Q: The target is the type IV secretion protein Rhs from Neisseria, perhaps just one domain of it. The binder is a minibinder of 94 residues, built from three helices.
Target sequence: MPESRRLTDGETRLARSVFGNHLDYAAVRICRAPKWLTAAVSPNGSIYYPAPHYLDDFSQAGTSYQIWLIHELTHVWQWQHGFQTWLGGLLLWTRGGYLGRRAYHCPALGRIVSFAELNMEQQAEILASHFAVSAGYRPASAEELGQYRRILDAFFHQSCGNRPLPRYFARICPAKSTEN
Starting binder sequence: MSEAERILRRFEELLEEFEETYEEYKGSDNFEQIKFIQLMRGLGYLARLYRALTGKDMSIETALRAYREFRGGRDPVEILRELLRKILEEVRSR

Computed backbone of the complex, before any changes:
Amino acid sequence: MPESRRLTDGETRLARSVFGNHLDYAAVRICRAPKWLTAAVSPNGSIYYPAPHYLDDFSQAGTSYQIWLIHELTHVWQWQHGFQTWLGGLLLWTRGGYLGRRAYHCPALGRIVSFAELNMEQQAEILASHFAVSAGYRPASAEELGQYRRILDAFFHQSCGNRPLPRYFARICPAKSTEN
Amino acid sequence: MSEAERILRRFEELLEEFEETYEEYKGSDNFEQIKFIQLMRGLGYLARLYRALTGKDMSIETALRAYREFRGGRDPVEILRELLRKILEEVRSR
């Protein structure tokens, strides 16, 4: 039997610490995925977790689950503001972006020029990583904190008509070799 | 077993799982969204298959055409099987 639910109050508090008023929380659905889906997907504003990872309240779970929720909610944010996340994911797939998780690999923070130039998965990774630091789950140097502030400035100060949504053909980081 | 053979076998297994999902989710509130996810997963596997067989990336136009067929009411499994047939025909004619 398929199952879905809304965000809990705890989950909403976690999400609000990242997304503020830039996410319609009441519209978010957390869904149990069919058994053949072994990874989470957020194709169009709902988040599908594989059954073993479909929790009643991620805010009461371990830090990895909370970080994962922020990652998936980034895709909900992208969808809610007009980025077709399903299409973006498919395009990354056709370009080999999910081979070896290449699409998720971010440049070093100091090499990132802007949040908007990151691909959809990199955006989710950066916001989830920033959440982990802000929540106290991972230490960060003053330099790292400054880089997050610089990269995420446009995101935190976004407004209608000026949101740093990803591009459908944003770059995938080169596959890491043995340093060539 | 070659990489292409492994991808094809997994794809055929997924199509069987999709049929079981159809019976499980038919009539549910999220049935259309599940069918959409089926199309996405299937297209991903076919893009991998196409690359394994040809060395080329599947075109964005192919993916968009599949999506338009889905929006027009075609069953995702039918769309995926037809696309597989076309890929195999293209490869055989080389």
What does the binding site look like?

A: It is largely greasy and rich in aromatics. On the target, one side is a loop with Pro34, Lys35, Trp36, Pro43 and Asn44, next to Tyr48 on a strand. The other side is helical, with Trp86, Leu87, Leu90, Leu91, Trp93 and Thr94, and Phe169 lies nearby in a loop. Glu3 and Ser4, near the start of the chain, add a polar edge. The binder's first helix faces Trp36, its middle helix spans both sides, and its third helix covers the leucines. Structures and outcomes alike are computed: every gain, loss or tie below is an estimate, not a measurement. A substitution joins the current lead only if it is predicted to improve on it.

Q: The first trial pairs Ile34Met with Ile37Glu, both on the binder's middle helix. Ile34 packs against the target's Pro34 and Tyr48, and Ile37 sits among the target's Trp36, Val41, Pro43 and Tyr48. Does the Ile34Met, Ile37Glu variant enhance binding of the binder to the target?

A: No, it is predicted to reduce binding, and by a large margin. The model finds no trustworthy placement for the variant, so neither new side chain has contacts to read. A likely reason is that Glu37 puts a charge into a greasy pocket, though the pair is never split, so Met34 may share the blame. The starting design remains the current lead.

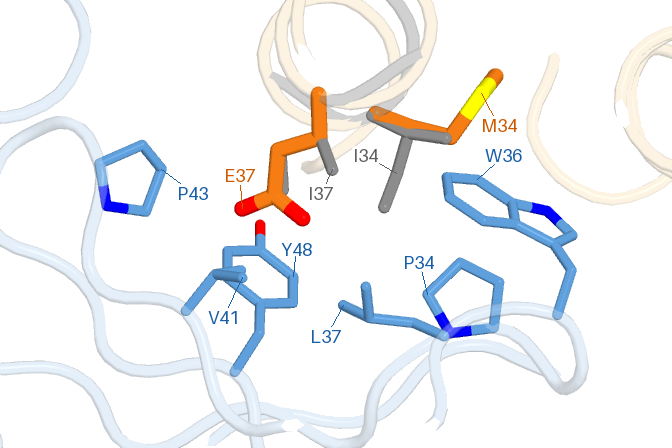
Close-up of Ile37Glu and Ile34Met, with the variant laid onto the earlier design's pose: old side chains gray, new ones orange, and target residues, including Trp36, Pro43 and Tyr48, blue. Dashes in these pictures mark polar contacts in a single prediction; only those that persist from model to model count as bonds in the text.

Q: Next is Phe36Ala, also on the middle helix. Phe36 packs against the target's Asn44 and Trp86. Which direction does the affinity for the target move with Phe36Ala?

A: Nowhere; it is predicted to stay about where it was. Ala36 makes no lasting contact with the target, and the binder's Arg41 loses its packing on the target's Trp36. The binder's Asn30 gains a hydrogen bond to the target's Tyr48, which may offset part of the loss. The current lead is unchanged.

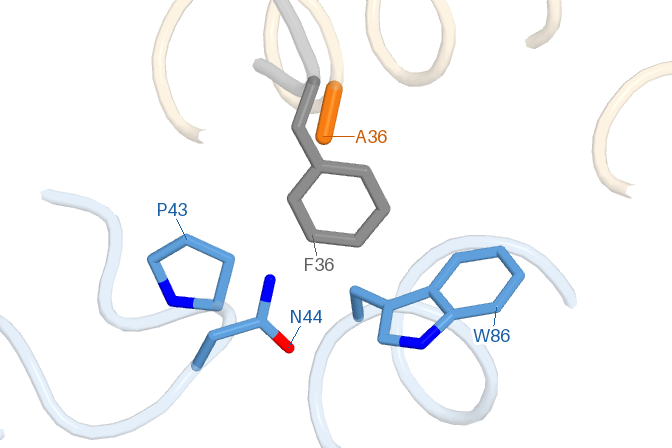
Close-up of Phe36Ala, with the target's Pro43, Asn44 and Trp86.

Q: This trial joins Tyr25Ser on the first helix to Gln38Tyr on the middle one. Tyr25 rests on the target's Pro2 and Pro34, and Gln38 on the target's Trp36. Is binding gained or reduced with Tyr25Ser and Gln38Tyr?

A: Reduced, according to the prediction. No reliable pose emerges, so the new contacts are unknown. Ser25 is too small to replace the broad contact of a tyrosine ring on the prolines, which may contribute, but the trial can't separate that from the effect of Tyr38. Neither substitution is kept.

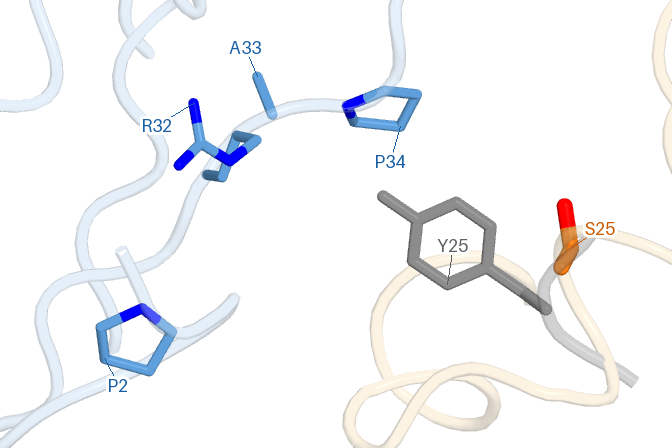
Close-up of Tyr25Ser, with the target's Pro2, Arg32, Ala33 and Pro34.

Q: Now Phe70Val, on the third helix. Phe70 has no steady contact with the target. Say we engineered Phe70Val into the binder. Gain, loss, or no real change in binding?

A: Loss, as predicted. The variant's pose is too uncertain to interpret, and the earlier contacts don't explain the result, since Phe70 wasn't touching the target. One possibility is that the smaller valine weakens packing within the binder itself. Phe70 stays in the current lead.

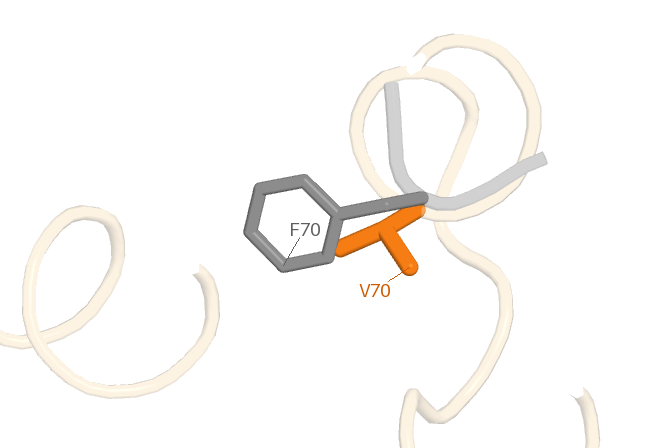
Close-up of Phe70Val, where no target residue is close enough to be drawn.

Q: Then Gly44Asp, on the middle helix. Gly44 only grazes the target's Leu90 and Trp93. Is Gly44Asp an upgrade over the running best for binding?

A: No, it's a predicted downgrade. The model can't place the variant with confidence. Asp44 brings both extra size and a negative charge towards a leucine and a tryptophan, and either could plausibly hurt. The current lead keeps Gly44.

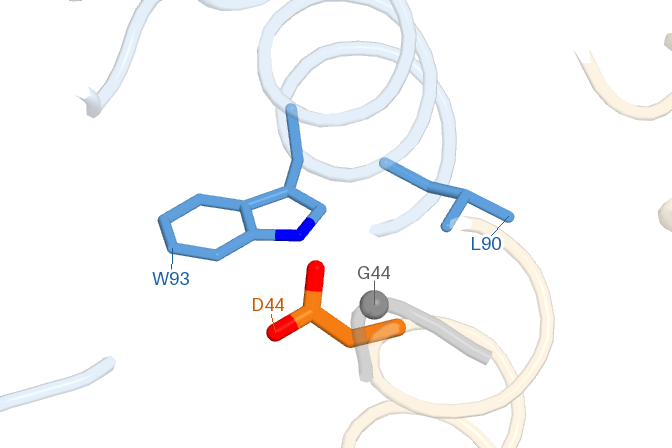
Close-up of Gly44Asp, with the target's Leu90 and Trp93.

Q: The next trial combines Phe18Ile on the first helix with Asp57Glu in the loop before the third. Phe18 packs against the target's Trp36, while Asp57 lightly touches the target's Thr94 and Arg95. I'm deciding whether to order the Phe18Ile, Asp57Glu variant of this binder. Does it bind the target better or worse than the running best?

A: Better; binding is predicted to improve. The contacts don't make the reason obvious. Ile18 has no lasting contact with the target, and Glu57 makes only a slight one with Thr94. The binder's Ile34 now packs on the target's Trp36, perhaps filling in for the lost phenylalanine, but Gln33 and Ile34 both give up packing on Tyr48. Credit can't be divided between the two substitutions, and both enter the current lead.

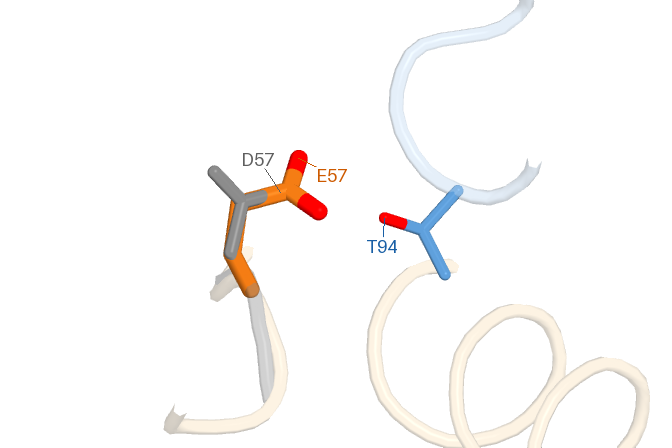
Close-up of Asp57Glu, with the old binder laid onto the new pose and the target's Thr94 shown.

Q: Phe36Ala returns, this time on a lead carrying Ile18 and Glu57. Here Phe36 packs against the target's Trp86. Does the Phe36Ala variant enhance binding of the binder to the target?

A: No, it is predicted to reduce binding, and severely. No dependable pose comes back. Alanine lacks the bulk and the aromatic ring to cover Trp86, a loss that seems to matter more in this lead than in the starting design. Why the background makes such a difference isn't clear from the contacts. Phe36 stays.

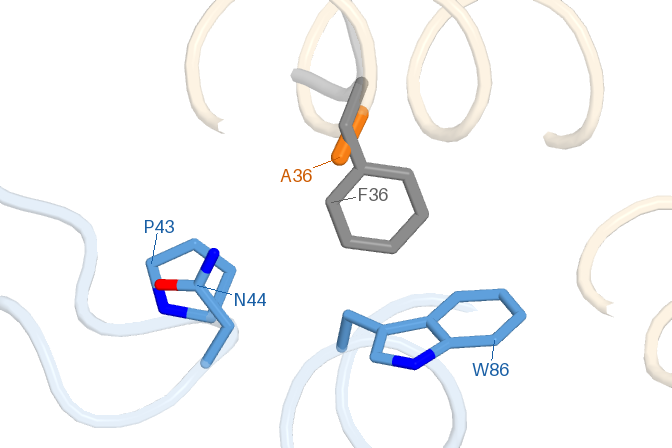
Close-up of Phe36Ala, with the target's Pro43, Asn44 and Trp86.

Q: The same change now comes with a partner: Asp29Glu, in the loop between the first two helices, plus Phe36Ala. Asp29 has no steady target contact, and Phe36 still packs against the target's Trp86. Which direction does the affinity for the target move with Asp29Glu and Phe36Ala?

A: Downward, and far, by the prediction. Glu29 just brushes the target's Ser4, Ala36 holds no lasting contact, and the binder's Gln33 loses its hydrogen bond to the target's Asn44. The missing ring at position 36 is a reasonable suspect, given what Phe36Ala does alone in this lead, but the effect of Glu29 isn't isolated. The current lead stands.

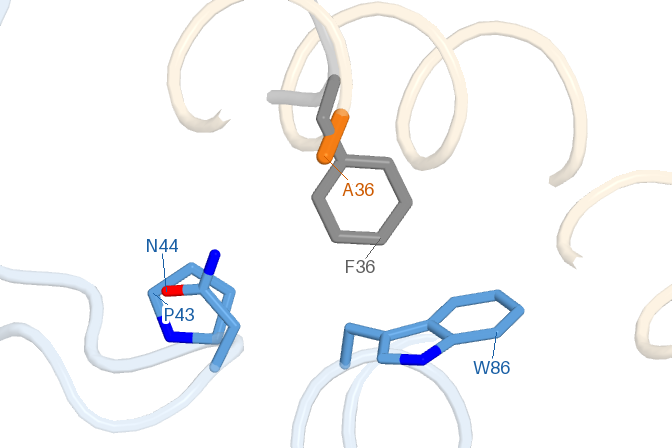
Close-up of Phe36Ala, with the target's Pro43, Asn44 and Trp86.

Q: What about keeping the ring, with Phe36Tyr? The phenylalanine being replaced packs against the target's Trp86. Is binding gained or reduced with Phe36Tyr?

A: Reduced, with a large predicted drop. The pose is again unreliable. Tyrosine preserves the aromatic ring but adds a polar hydroxyl, which may be poorly suited to this greasy contact. Phe36 remains in the current lead.

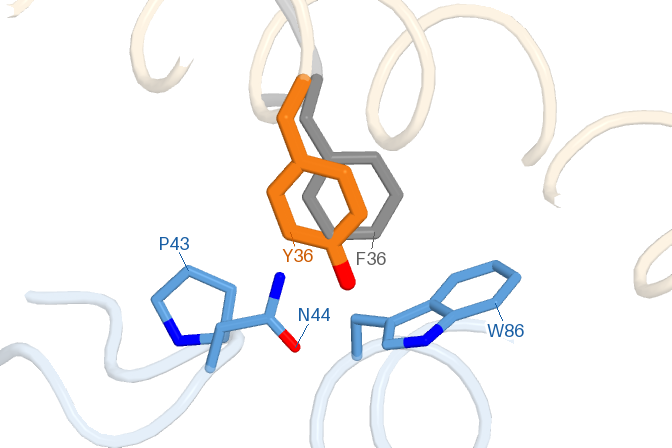
Close-up of Phe36Tyr, with the target's Pro43, Asn44 and Trp86.

Q: Moving to the third helix, the trial is Ile60Val. Ile60 packs against the target's Leu91 and Phe169. Say we engineered Ile60Val into the binder. Gain, loss, or no real change in binding?

A: No real change is predicted. Val60 still packs on Phe169 but gives up Leu91. Valine is slightly smaller yet just as greasy, which probably explains why so little shifts. With no improvement, Ile60 is retained.

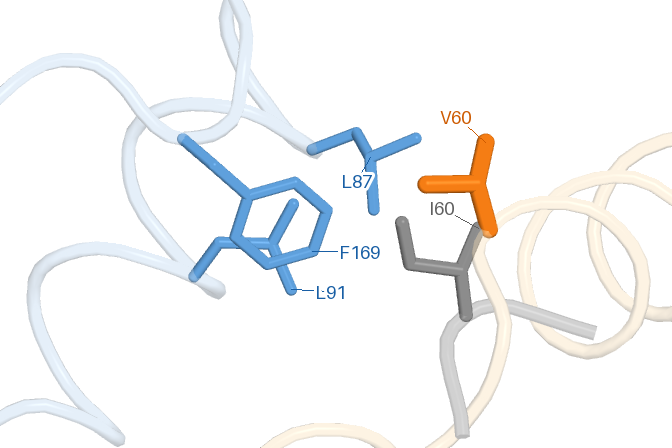
Close-up of Ile60Val, with the target's Leu87, Leu91 and Phe169.

Q: Two neighbours on the middle helix change together: Leu43Tyr and Gly44Trp. Leu43 packs against the target's Leu90, and Gly44 skims the target's Leu90 and Trp93. Is Leu43Tyr with Gly44Trp an upgrade over the running best for binding?

A: No, it's a steep downgrade in the prediction. The model gives no secure placement for either ring. Two large side chains may simply be too much bulk where the helix runs close to the target, though the trial doesn't show which one does more harm. Both original residues stay.

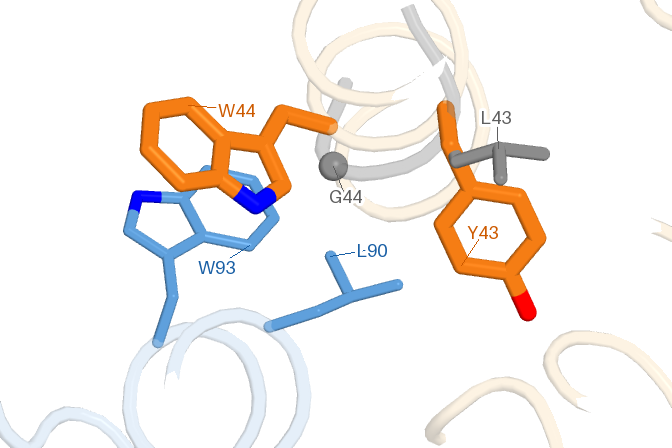
Close-up of Gly44Trp and Leu43Tyr, with the target's Leu90 and Trp93.

Q: This trial has three substitutions: Gln38Ile, Glu57Asp and Ile60Leu. Gln38 packs against the target's Trp36, Glu57 lightly touches the target's Thr94, and Ile60 packs on the target's Leu91 and Phe169. I'm deciding whether to order the Gln38Ile, Glu57Asp, Ile60Leu variant of this binder. Does it bind the target better or worse than the running best?

A: Neither, it's predicted to be about the same. Ile38 still covers Trp36, Asp57 has no steady contact, and Leu60 shifts to the target's Leu87. Elsewhere on the binder, Leu14 gains packing on Trp36, and Glu17 and Glu20 form salt bridges with the target's Lys35, while Ile34 loses Trp36. Gains and losses may roughly cancel. None of the three is carried forward.

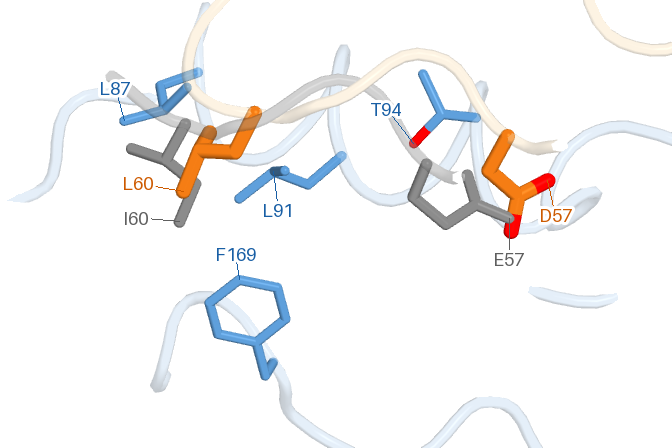
Close-up of Ile60Leu and Glu57Asp, with the target's Leu87, Leu91, Thr94 and Phe169.

Q: On the first helix, consider Glu24Asp. Glu24 makes only faint contact with the target's Met1 and Lys35. Does the Glu24Asp variant enhance binding of the binder to the target?

A: Yes, it is predicted to enhance binding. Asp24 forms a salt bridge with Lys35, and the side chain of the binder's Tyr25 gains a hydrogen bond to the backbone of Lys35. Both acids carry the same charge, so the shorter side chain may just fit better beside the lysine. Asp24 joins the current lead.

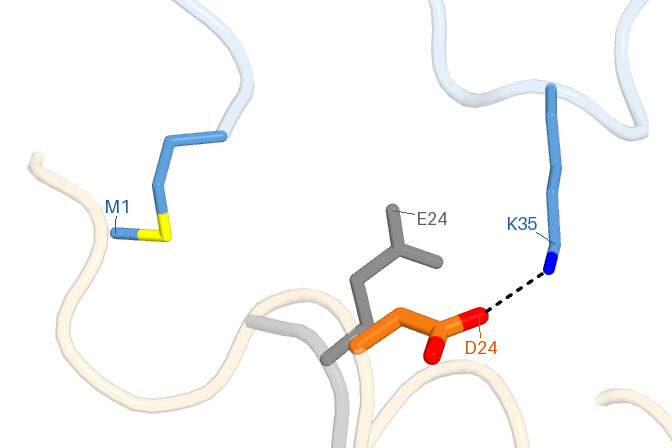
Close-up of Glu24Asp, with the target's Met1 and Lys35.

Q: Back on the middle helix, the trial is Leu43Asn. Leu43 lies in light contact with the target's Trp86 and Leu90. Which direction does the affinity for the target move with Leu43Asn?

A: Downward, by a wide predicted margin. Asn43 keeps only a slight touch on Leu90. The binder's Ile34 also loses its packing on Trp36, and Arg51 its packing on Thr94. A polar amide is a poor match for this greasy patch, which is the likeliest reason. Leu43 stays in the current lead.

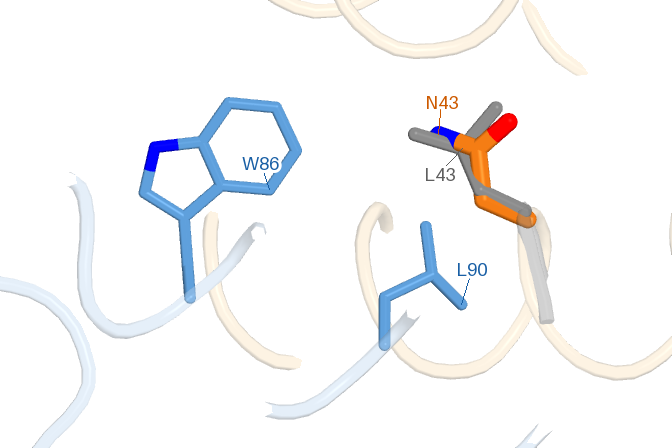
Close-up of Leu43Asn, with the target's Trp86 and Leu90.

Q: Next come Glu17Leu on the first helix and Tyr45Asp on the middle one. Glu17 packs against the target's Trp36, and Tyr45 against the target's Trp93. Is binding gained or reduced with Glu17Leu and Tyr45Asp?

A: Reduced, and the predicted loss is large. No pose is sound enough to show new contacts. Swapping an aromatic ring for a small charged group beside Trp93 could well be costly, but Leu17 changes at the same time, so the cause stays open. Neither change is adopted.

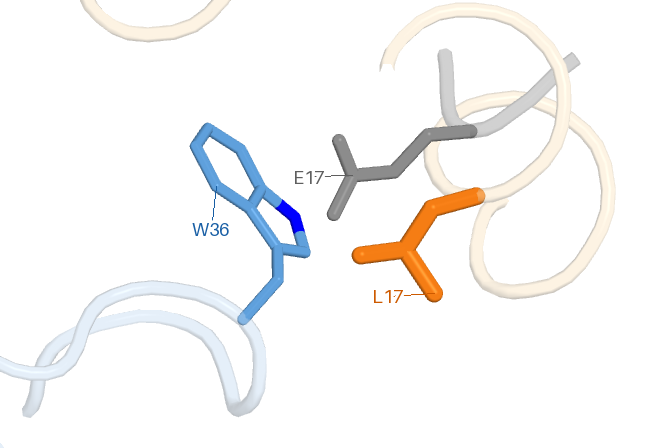
Close-up of Glu17Leu, with the target's Trp36.

Q: Now Gln33Asp, near the start of the middle helix. Gln33 hydrogen-bonds to the target's Asn44 and packs against the target's Tyr48. Say we engineered Gln33Asp into the binder. Gain, loss, or no real change in binding?

A: Gain, in the prediction. Asp33 keeps both contacts and adds a hydrogen bond to Tyr48. The binder's Asn30 now packs on Tyr48 too, while Phe36 loses Asn44 and Arg51 loses Thr94. A compact, charged side chain probably suits these polar partners. Asp33 enters the current lead.

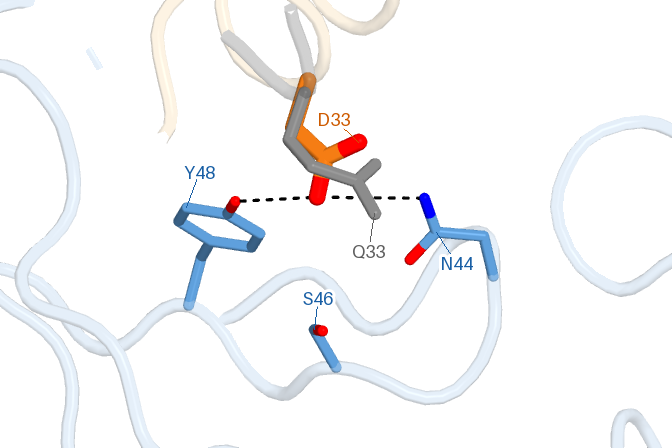
Close-up of Gln33Asp, with the target's Asn44, Ser46 and Tyr48.

Q: Another triple: Thr21Ser on the first helix, Asp29Glu in the loop after it, and Leu43Val on the middle helix. Thr21 hydrogen-bonds to the target's Trp36, Asp29 has no steady contact, and Leu43 packs against the target's Leu90. Is Thr21Ser with Asp29Glu and Leu43Val an upgrade over the running best for binding?

A: Yes, it's a predicted upgrade. Ser21 keeps the hydrogen bond to Trp36, and Val43 still packs on Leu90. Glu29 has the new contacts: its backbone hydrogen-bonds to the target's Glu3, it packs on that residue, and it hydrogen-bonds to Ser4. The binder's Met40 loses Pro43. The longer acid may reach this polar edge better, but the three changes aren't tested apart. All three are kept.

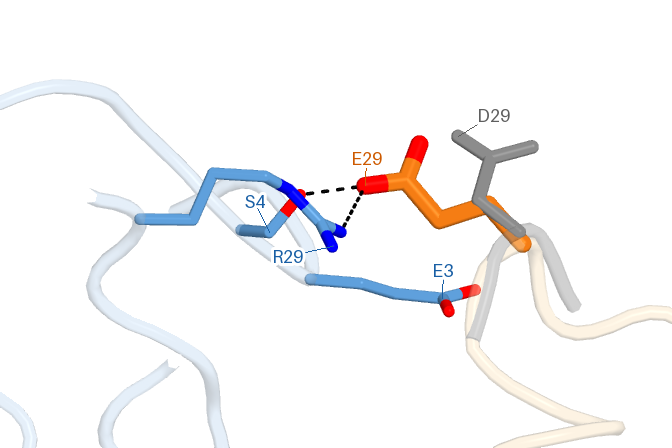
Close-up of Asp29Glu, with the target's Glu3, Ser4 and Arg29.

Q: Which design is the overall best, and how does it differ from the start?

A: It is the lead left by that triple, and it is predicted to bind far better than the starting design. It carries Phe18Ile, Thr21Ser, Glu24Asp, Asp29Glu, Gln33Asp, Leu43Val and Asp57Glu.
Final binder sequence: MSEAERILRRFEELLEEIEESYEDYKGSENFEDIKFIQLMRGVGYLARLYRALTGKEMSIETALRAYREFRGGRDPVEILRELLRKILEEVRSR

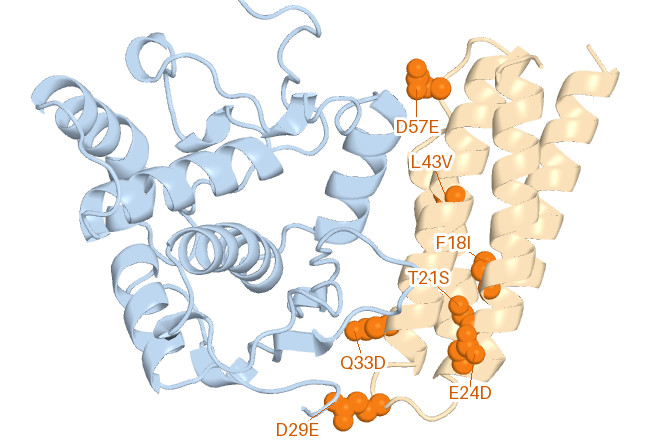
The whole final complex, with the target in pale blue, the binder in pale orange, and the side chains that differ from the start as orange spheres.

Q: So what does this target want from a binder?

A: The predictions favor a greasy middle helix with polar contacts around its edge. On the binder, Ile34, Ile37 and Gln38 cover the target's Trp36, and Phe36 and Met40 cover Trp86. Position 36 wants phenylalanine: alanine is neutral in the starting design but costly in the later lead, and tyrosine is costly there too. Position 43 wants a modest greasy side chain. Leucine serves, valine sits in the best design, and asparagine does badly. Position 60 accepts isoleucine or valine, and probably leucine, which was tried only alongside other changes.

At the edge, Asp33 suits the target's Asn44 and Tyr48. Asp24 improves the prediction, though its salt bridge to Lys35 is not among the final design's contacts. Glu29 looks useful near Glu3 and Ser4, but its own share is unproven.

As for what to avoid, Asp44 is unfavorable, so glycine is the safer choice there. A charge at position 37 or 45 is suspect, though each was tried only with a second change. Phe70 is worth keeping even though it doesn't touch the target, because losing it is predicted to weaken binding.